# Fitting a minibinder to a class I glutamine amidotransferase

The binder covers a mixed surface on its target, a class I glutamine amidotransferase. The site includes an exposed strand, neighbouring helices and several loops, with lysines and arginines scattered around a few hydrophobic side chains.

Target sequence: MANKLLLVVDNGSVYTKNLIDFLSEKKIKFTNLKHNQVNLSKIKEFNSFILSGRRQNNKEMNSLNSKIIQHAVSEKKNLLGICYGAEILALTLGGTIKKMNVLEKGEQEISVLKGNPLCRGRIRVFESHNYEISRLGSSLIDIAQSKNCMFEMIQHIELNIFGTQFHPEMSTDGKTIIDAFVSL

Starting binder, 70 residues long: REKLKLTGDTEIVLLNFLTADGPEFVFAFVDFEKKKAYLVLNDDDGDADEYDVEPLSFDDPDLQKVIAQL

This is the structural model for those sequences.
Amino acid sequence: MANKLLLVVDNGSVYTKNLIDFLSEKKIKFTNLKHNQVNLSKIKEFNSFILSGRRQNNKEMNSLNSKIIQHAVSEKKNLLGICYGAEILALTLGGTIKKMNVLEKGEQEISVLKGNPLCRGRIRVFESHNYEISRLGSSLIDIAQSKNCMFEMIQHIELNIFGTQFHPEMSTDGKTIIDAFVSL
Amino acid sequence: REKLKLTGDTEIVLLNFLTADGPEFVFAFVDFEKKKAYLVLNDDDGDADEYDVEPLSFDDPDLQKVIAQL
Repeated sequence: MANKLLLVVDNGSVYTKNLIDFLSEKKIKFTNLKHNQVNLSKIKEFNSFILSGRRQNNKEMNSLNSKIIQHAVSEKKNLLGICYGAEILALTLGGTIKKMNVLEKGEQEISVLKGNPLCRGRIRVFESHNYEISRLGSSLIDIAQSKNCMFEMIQHIELNIFGTQFHPEMSTDGKTIIDAFVSL
Repeated sequence: REKLKLTGDTEIVLLNFLTADGPEFVFAFVDFEKKKAYLVLNDDDGDADEYDVEPLSFDDPDLQKVIAQL
């Protein structure tokens, strides 16, 4: 039997505590490591990944997260990128990001436009970002948007690899997305 | 070397160069309308929109691999 072996990569987000608290409350087993503590030779031991948001940009952090994403795609493992994690997911798979004119922070309603295993309908989430995904590579599709952001959620066309521009760990509806992801 | 202020007209891509030491991941700034691109030379501490860059040919094969995916 294959155990669910989840690695949470902490890229420095101030919201990572809420993510860890939620996973612990749900009694989900996971390993939590800061990005500079991750040993790439050992990531093959995990079959599921969550990439957190970031505080600061950092070349080594970007490389590490991109290599984890490439590993998840190559080995058909589950991955959820949160905020920066969604941005580096999009970047790694051939997309682009751009700086927004206005910081998005606070509660926002998003509309789920395509069927997916994580959520449906209109949900309320917490935003905290000043960059947005601007184009997707051919292996990703958009699945949710808001009035202020076209790519609120993205998904790989074949795999259980997802990105959210919002922070699901910071709202009730968002936490159901995390619960759905870890149950896949 | 030159300095470039990141604006809303400029999008960011991630380039993956295969070097003797393995893959190297470098951001590039791309203005698709003007067909101009720049390699980003420094890490950003997140506080400024100004970066050390050098020109990158829009026809660069690693950049074109990314563009082909869009």

All structures and binding outcomes here are computed, and none has been checked by experiment. Each mutant is built on and compared with the template, meaning the best design so far. Edited residues always belong to the binder, and edits carry forward only when a mutant becomes the template.

## Gln69 to Lys

Gln69, in the binder's helix, shares a backbone hydrogen bond with target Ser138. Does changing it to Lys hurt or help binding?

Neither, by prediction, so the template stays. Lys69 keeps the bond and also rests against target Gly94, with no evident benefit.

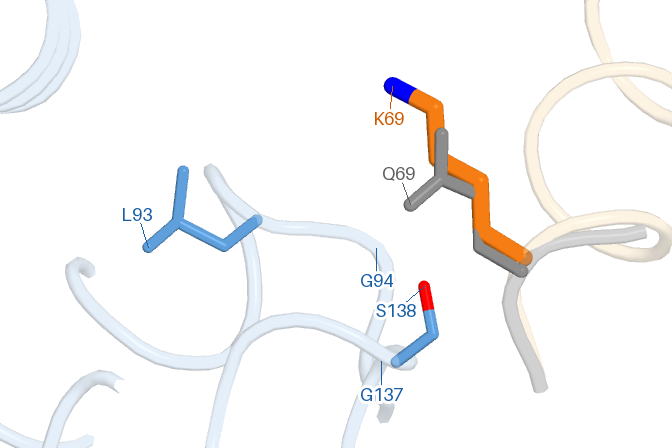
Gln69 to Lys near target Gly94 and Ser138, with the old side chain gray, the new one orange and target residues blue. Throughout, dashed lines are the polar contacts of just the one model drawn; a bond that most other predictions lack is treated as absent in the text.

## Thr10 to Ile and Asp44 to Phe

These loop residues only graze the target, Thr10 at Lys98 and Asp44 at Asn57. Is it true that the mutant with Ile10 and Phe44 binds more poorly?

No, it is predicted to bind more strongly and becomes the template. Ile10 remains peripheral, while Phe44 packs against target Tyr131, which also gains a hydrogen bond from the backbone of binder Gly46. The aromatic contact is a plausible cause, though neither edit is tested alone.

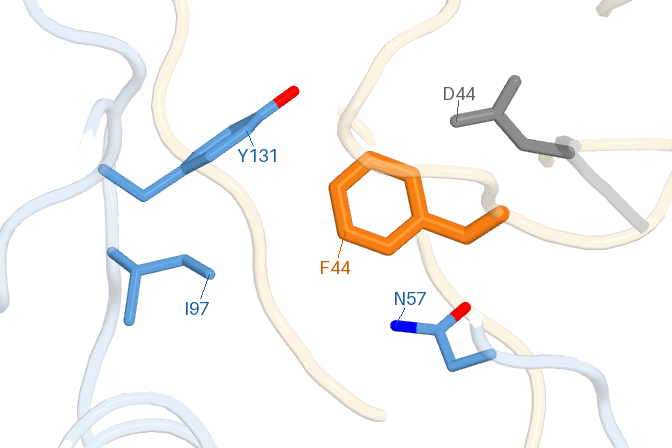
Asp44 to Phe beside target Asn57, Ile97 and Tyr131.

## Ile12 to Arg and Leu70 to Phe

Ile12 pairs its strand backbone with target Ile97 and lies against Ile97 and Tyr131. Leu70 covers target Gly95, Thr96 and Arg135. Do Arg12 and Phe70 weaken or strengthen the grip?

They weaken the predicted grip. Arg12 adds a hydrogen bond to target Tyr131, but Phe70 leaves Gly95, and binder Leu6 and Val13 lose their packing. The larger side chains may disturb the fit.

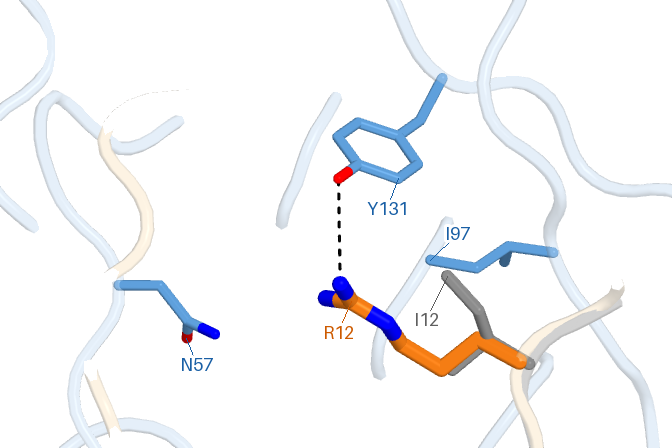
Ile12 to Arg with target Asn57, Ile97 and Tyr131.

## Glu11 to Asp and Phe27 to Ser

Glu11 hydrogen-bonds to target Thr96 and Ser134 and forms a salt bridge with Arg135. On the next binder strand, Phe27 meets target Asn62 and Leu91. Are Asp11 and Ser27 an improvement or a regression?

A predicted regression. Asp11 keeps those polar links and adds a salt bridge to target Lys98, whereas Ser27 makes no lasting contact. Losing the ring seems the likelier cost, although binder Phe32 also leaves target Thr96.

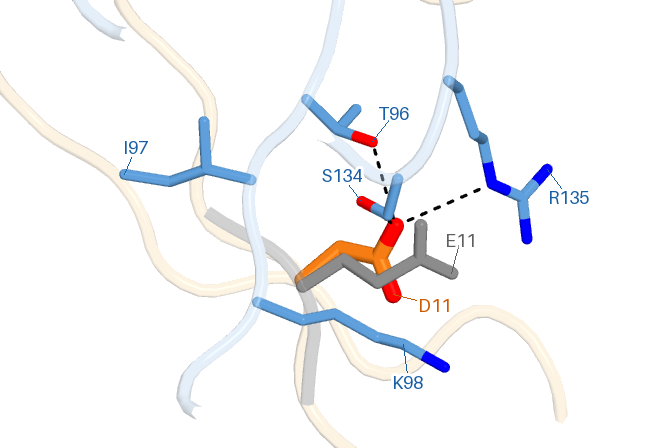
Glu11 to Asp among target Thr96, Lys98, Ser134 and Arg135.

## Phe17 to Arg

Phe17 sits on a strand and has no stable contact with the target. With Arg here, does the mutant bind less or more avidly?

More avidly, in the model, and Arg17 joins the template. It has no stable target contact either, so the contacts do not explain the gain.

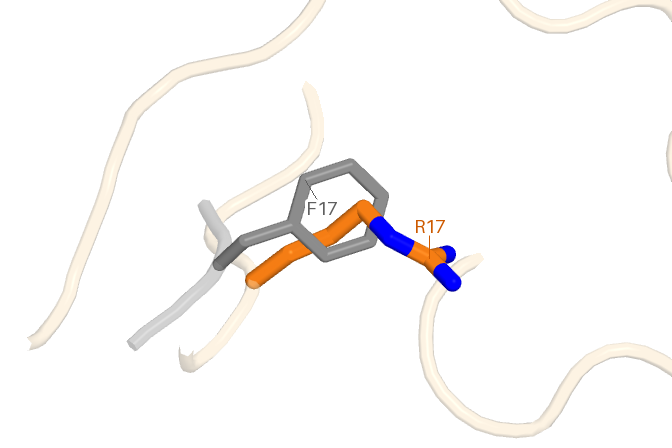
Phe17 to Arg, with no target residue near enough to draw.

## Ile12 to Arg

This time Arg alone replaces Ile12, the strand residue lying against target Ile97 and Tyr131. Does that hurt or help?

It hurts predicted binding badly. Arg12 keeps the backbone pairing and hydrogen-bonds to target Tyr131, but binder Leu6 and Phe44 both lose hold of that tyrosine. A long, charged side chain probably suits this hydrophobic spot poorly, even with an extra hydrogen bond.

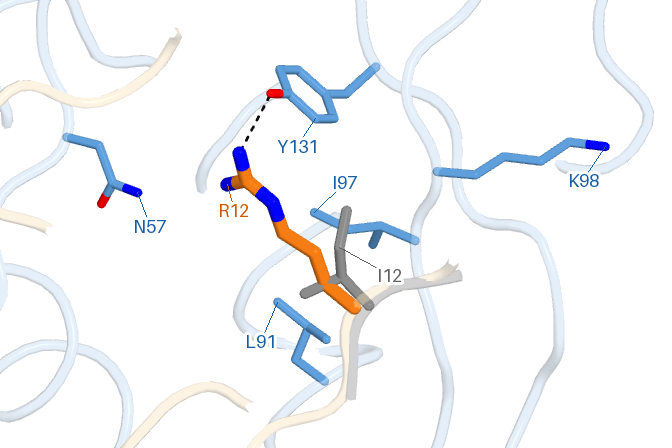
Ile12 to Arg near target Leu91, Ile97 and Tyr131.

## Val66 to Thr and Leu70 to Lys

Val66, in the helix, brushes target Gly94, and the terminal Leu70 covers target Gly95, Thr96 and Arg135. Suppose a colleague expects poorer binding from Thr66 and Lys70. Would you agree?

The prediction does. Thr66 stays marginal, while Lys70 abandons leucine's patch for target Ser138. Lost hydrophobic cover may be responsible, since a positive charge is an awkward neighbour for target Arg135.

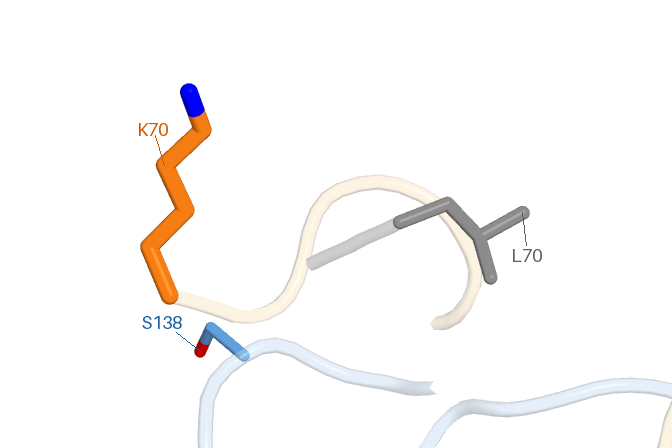
Leu70 to Lys beside target Ser138, with the old binder laid onto the new pose.

## Phe25 to Ile and Phe32 to Tyr

Phe25 reaches from a strand across Ser63, Ser66, Lys67 and Gln70 of a target helix. Phe32, in a loop, rests on target Thr96 and Arg135. Do Ile25 and Tyr32 loosen or tighten the grip?

They loosen the modelled grip. Ile25 reaches only target Ser63, and Tyr32 gains a hydrogen bond to Arg135 while leaving Thr96. Reduced coverage of the helix is a likely cost, but the two edits cannot be separated.

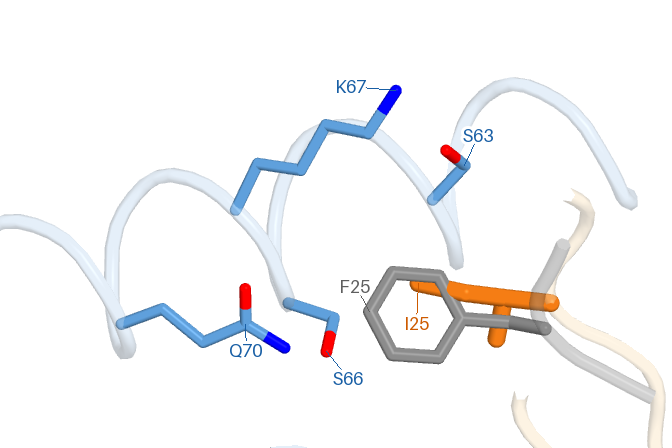
Phe25 to Ile facing target Ser63, Ser66, Lys67 and Gln70.

## Glu11 to His and Phe27 to His

Glu11 links target Thr96, Ser134 and Arg135, and in this template Phe27 leans on target Asn62. Is histidine at both positions a step forward or back?

Neither, as predicted binding is on par. His11 loses the salt bridge but still hydrogen-bonds to target Ser134, and His27 stays against Asn62. This suggests that the bridge is dispensable and that another ring can serve at position 27.

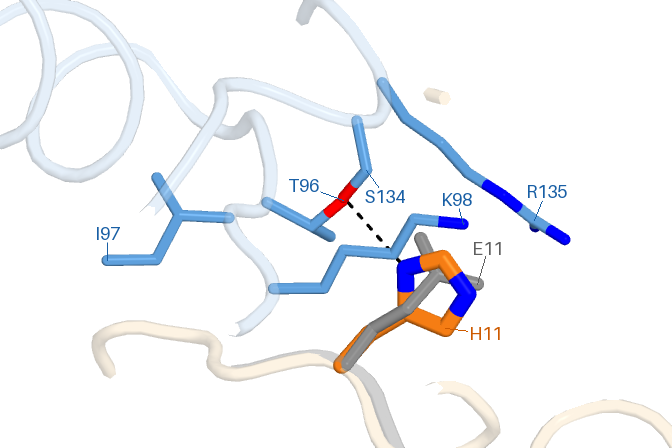
Glu11 to His near target Thr96, Ser134 and Arg135.

## Ile12 to Phe and Asp43 to Gln

Ile12 sits against target Ile97 and Tyr131, and the loop residue Asp43 against target Lys59. Does a mutant with Phe12 and Gln43 bind less or more avidly?

Less avidly, by prediction. Both residues keep their partners, while binder Asp47 loses its salt bridge to target Arg54 and binder Asp49 gains one to target Lys99. The ring may be too bulky at position 12, but the contacts give no clear answer.

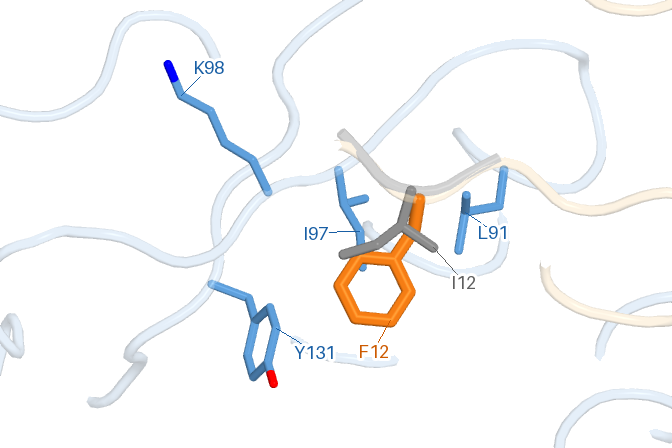
Ile12 to Phe beside target Leu91, Ile97 and Tyr131.

## Gly8 to Tyr and Asp43 to Glu

Gly8, in a loop, hardly reaches target Lys98, while Asp43 touches target Lys59. Do Tyr8 and Glu43 hurt or help?

Neither, in the computed comparison, and the template stands. Tyr8 hydrogen-bonds to target Lys98 and Glu132, and Glu43 to the backbone of Lys59. These gains may be offset as Glu43 approaches the negative charge of target Glu60 and binder Asp47 loses its salt bridge.

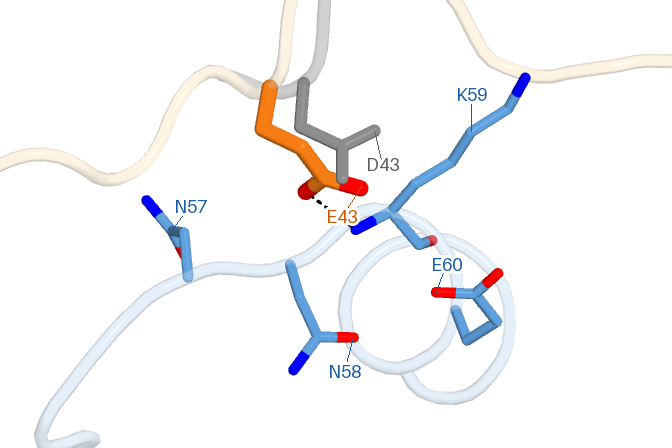
Asp43 to Glu alongside target Asn58, Lys59 and Glu60.

## Phe32 to Glu and Gly46 to Phe

Phe32 covers target Thr96 and Arg135, and the loop backbone at Gly46 hydrogen-bonds to target Tyr131. Is it true that Glu32 and Phe46 make a poorer binder?

No, predicted binding is comparable. Glu32 trades packing for a salt bridge with target Arg135. Phe46 settles among target Arg54, Asn57, Tyr84, Ile97 and Tyr131, while binder Phe44 leaves Tyr131. Gains and losses plausibly cancel.

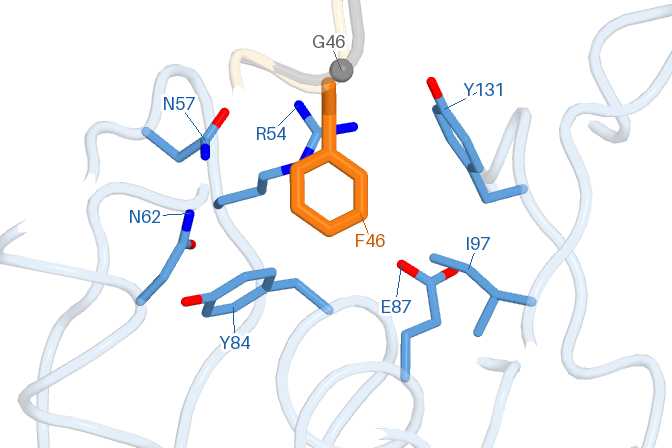
Gly46 to Phe among target Arg54, Asn57, Tyr84, Ile97 and Tyr131.

## Phe32 to Val and Asp45 to Gly

Phe32 again starts on target Thr96 and Arg135, while Asp45 skims target Asn57. Do Val32 and Gly45 weaken or strengthen the grip?

They weaken it greatly, in the model. Val32 scarcely reaches target Arg135, and binder Gly46, Asp47 and Gln69 lose polar links to the target. Valine supplies neither a broad surface nor a salt bridge, and glycine may loosen its loop, so either could contribute.

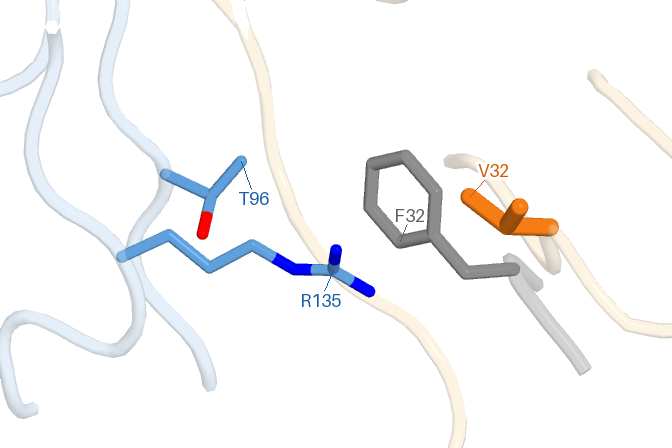
Phe32 to Val near target Thr96 and Arg135.

## Ile12 to Gln

Gln brings a neutral amide to the place where Ile12 meets target Ile97 and Tyr131. Is this an improvement or a regression?

A regression in predicted binding. Gln12 holds on to target Ile97 but not Tyr131, which also loses its contacts with binder Leu6, Phe44 and Gly46. Apparently a polar side chain fits poorly here even without a charge.

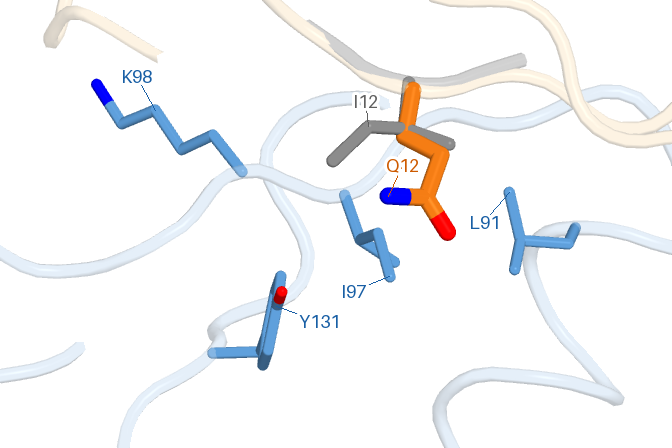
Ile12 to Gln with target Leu91, Ile97 and Tyr131.

## Leu14 to His and Asp47 to Asn

Leu14, on a strand, touches target Leu91, and Asp47, in a loop, forms a salt bridge with target Arg54. With His14 and Asn47, does the mutant bind less or more avidly?

About equally avidly, by prediction. His14 still meets target Leu91, while Asn47 hydrogen-bonds to Arg54 and the backbone of Arg55. Each seems to cover enough of its predecessor's role.

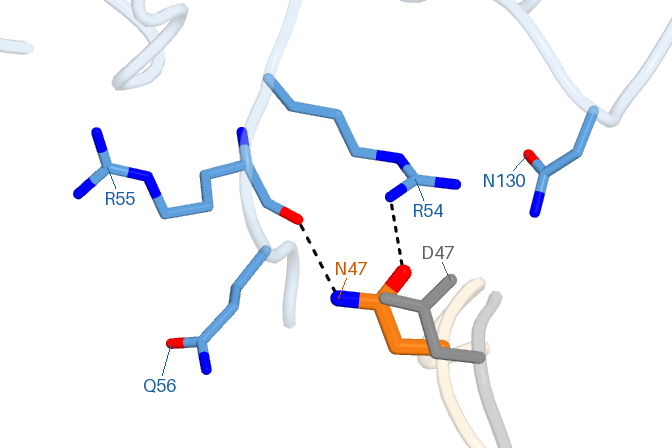
Asp47 to Asn beside target Arg54, Arg55 and Gln56.

## Val66 to Glu and Gln69 to Val

Val66 lightly touches target Gly94, and Gln69 bonds backbone to backbone with target Ser138. Do Glu66 and Val69 hurt or help?

They hurt predicted binding severely. Glu66 remains peripheral, and Val69 lies against target Gly94 without the Ser138 bond. Lysine kept that bond earlier, so the branched valine may distort the helix end, although the new charge at position 66 could also matter.

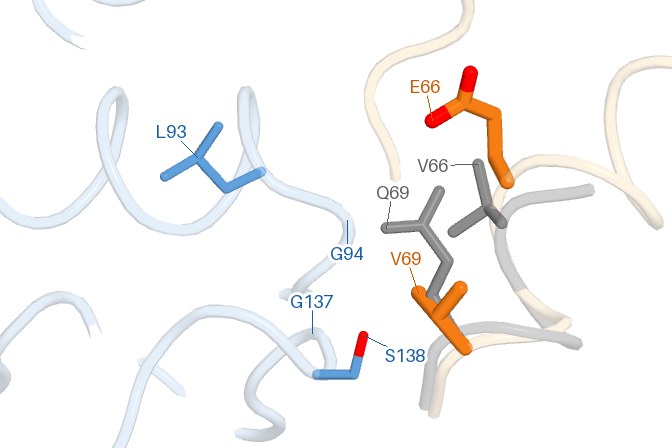
Gln69 to Val and Val66 to Glu near target Gly94 and Ser138.

## Ile12 to Leu and Val40 to Pro

Ile12 contacts target Ile97 and Tyr131, while Val40, on another strand, has no persistent target contact. If a colleague says Leu12 and Pro40 bind more poorly, should you agree?

No, this mutant is predicted to bind more strongly and becomes the template. Leu12 keeps isoleucine's contacts, and Pro40 stays off the interface. Binder Phe44 and Asp45 engage target Asn57, and binder Phe27 regains target Leu91, though some other contacts lapse. A subtle repositioning by either edit may explain the gain.

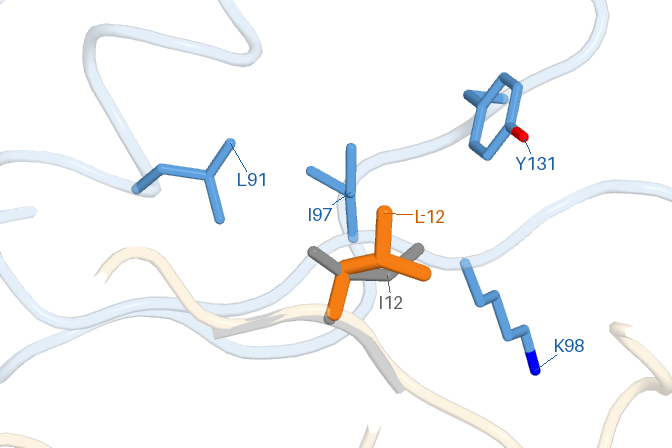
Ile12 to Leu beside target Leu91, Ile97 and Tyr131.

## Leu12 to Tyr

Leu12 now occupies the spot against target Ile97 and Tyr131. Does Tyr weaken or strengthen the grip?

It sharply weakens the predicted grip. Tyr12 adds contact with target Lys98 and a hydrogen bond to Tyr131, but binder Phe44 leaves Tyr131 and binder Leu6 leaves target Lys99. As with Arg and perhaps Phe, a large side chain probably crowds the site.

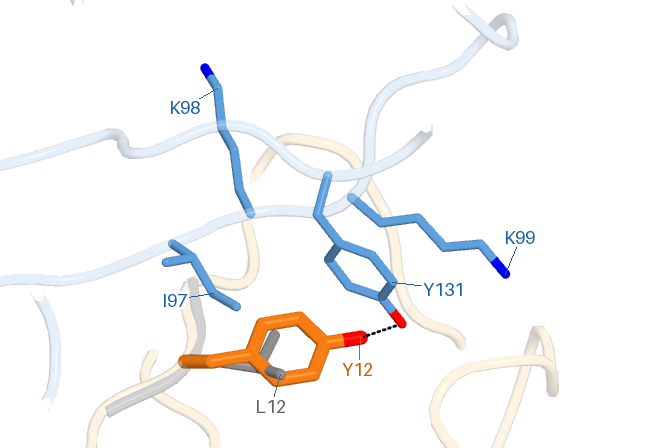
Leu12 to Tyr among target Ile97, Lys98, Lys99 and Tyr131.

## What this target wants from a binder

The best design carries Thr10 to Ile, Ile12 to Leu, Phe17 to Arg, Val40 to Pro and Asp44 to Phe. Its interface is modelled with confidence, and its predicted binding is far better than the starting binder's.

Its sequence: REKLKLTGDIELVLLNRLTADGPEFVFAFVDFEKKKAYLPLNDFDGDADEYDVEPLSFDDPDLQKVIAQL

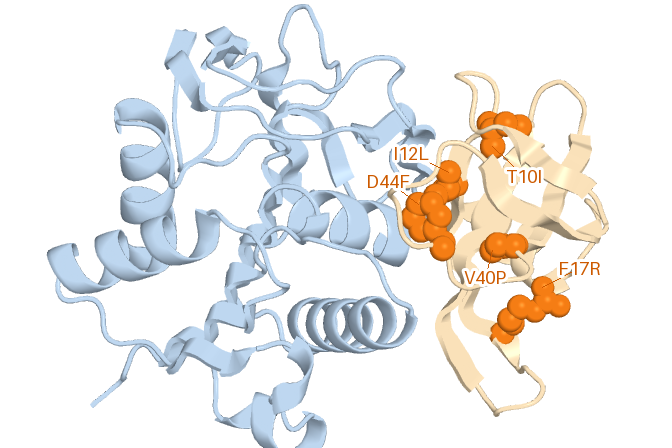
The final complex, with the target pale blue, the binder pale orange and side chains that differ from the start as orange spheres.

The predictions favor a binder strand paired with target Ile97, with a medium-sized aliphatic side chain, Leu or Ile, at position 12. Arg, Gln and Tyr each do worse there on their own, even when they add a hydrogen bond.

Paired edits give less certain support for the surrounding packing: binder Phe44 on target Tyr131, Phe25 across the target helix, a ring at position 27, and Phe32 and Leu70 over target Thr96 and Arg135. They also favor keeping the backbone bond from binder position 69 to target Ser138. Binder acids complement the target's lysines and arginines, though the salt bridges from Glu11 and Asp47 appear replaceable. Arg is favored over Phe at binder position 17 for reasons the contacts do not reveal.

The changes to avoid, by these predictions, are bulk or polarity at position 12 and, more tentatively, lysine at position 70, Glu66 together with Val69, and replacing interface rings with small side chains that leave the target uncovered.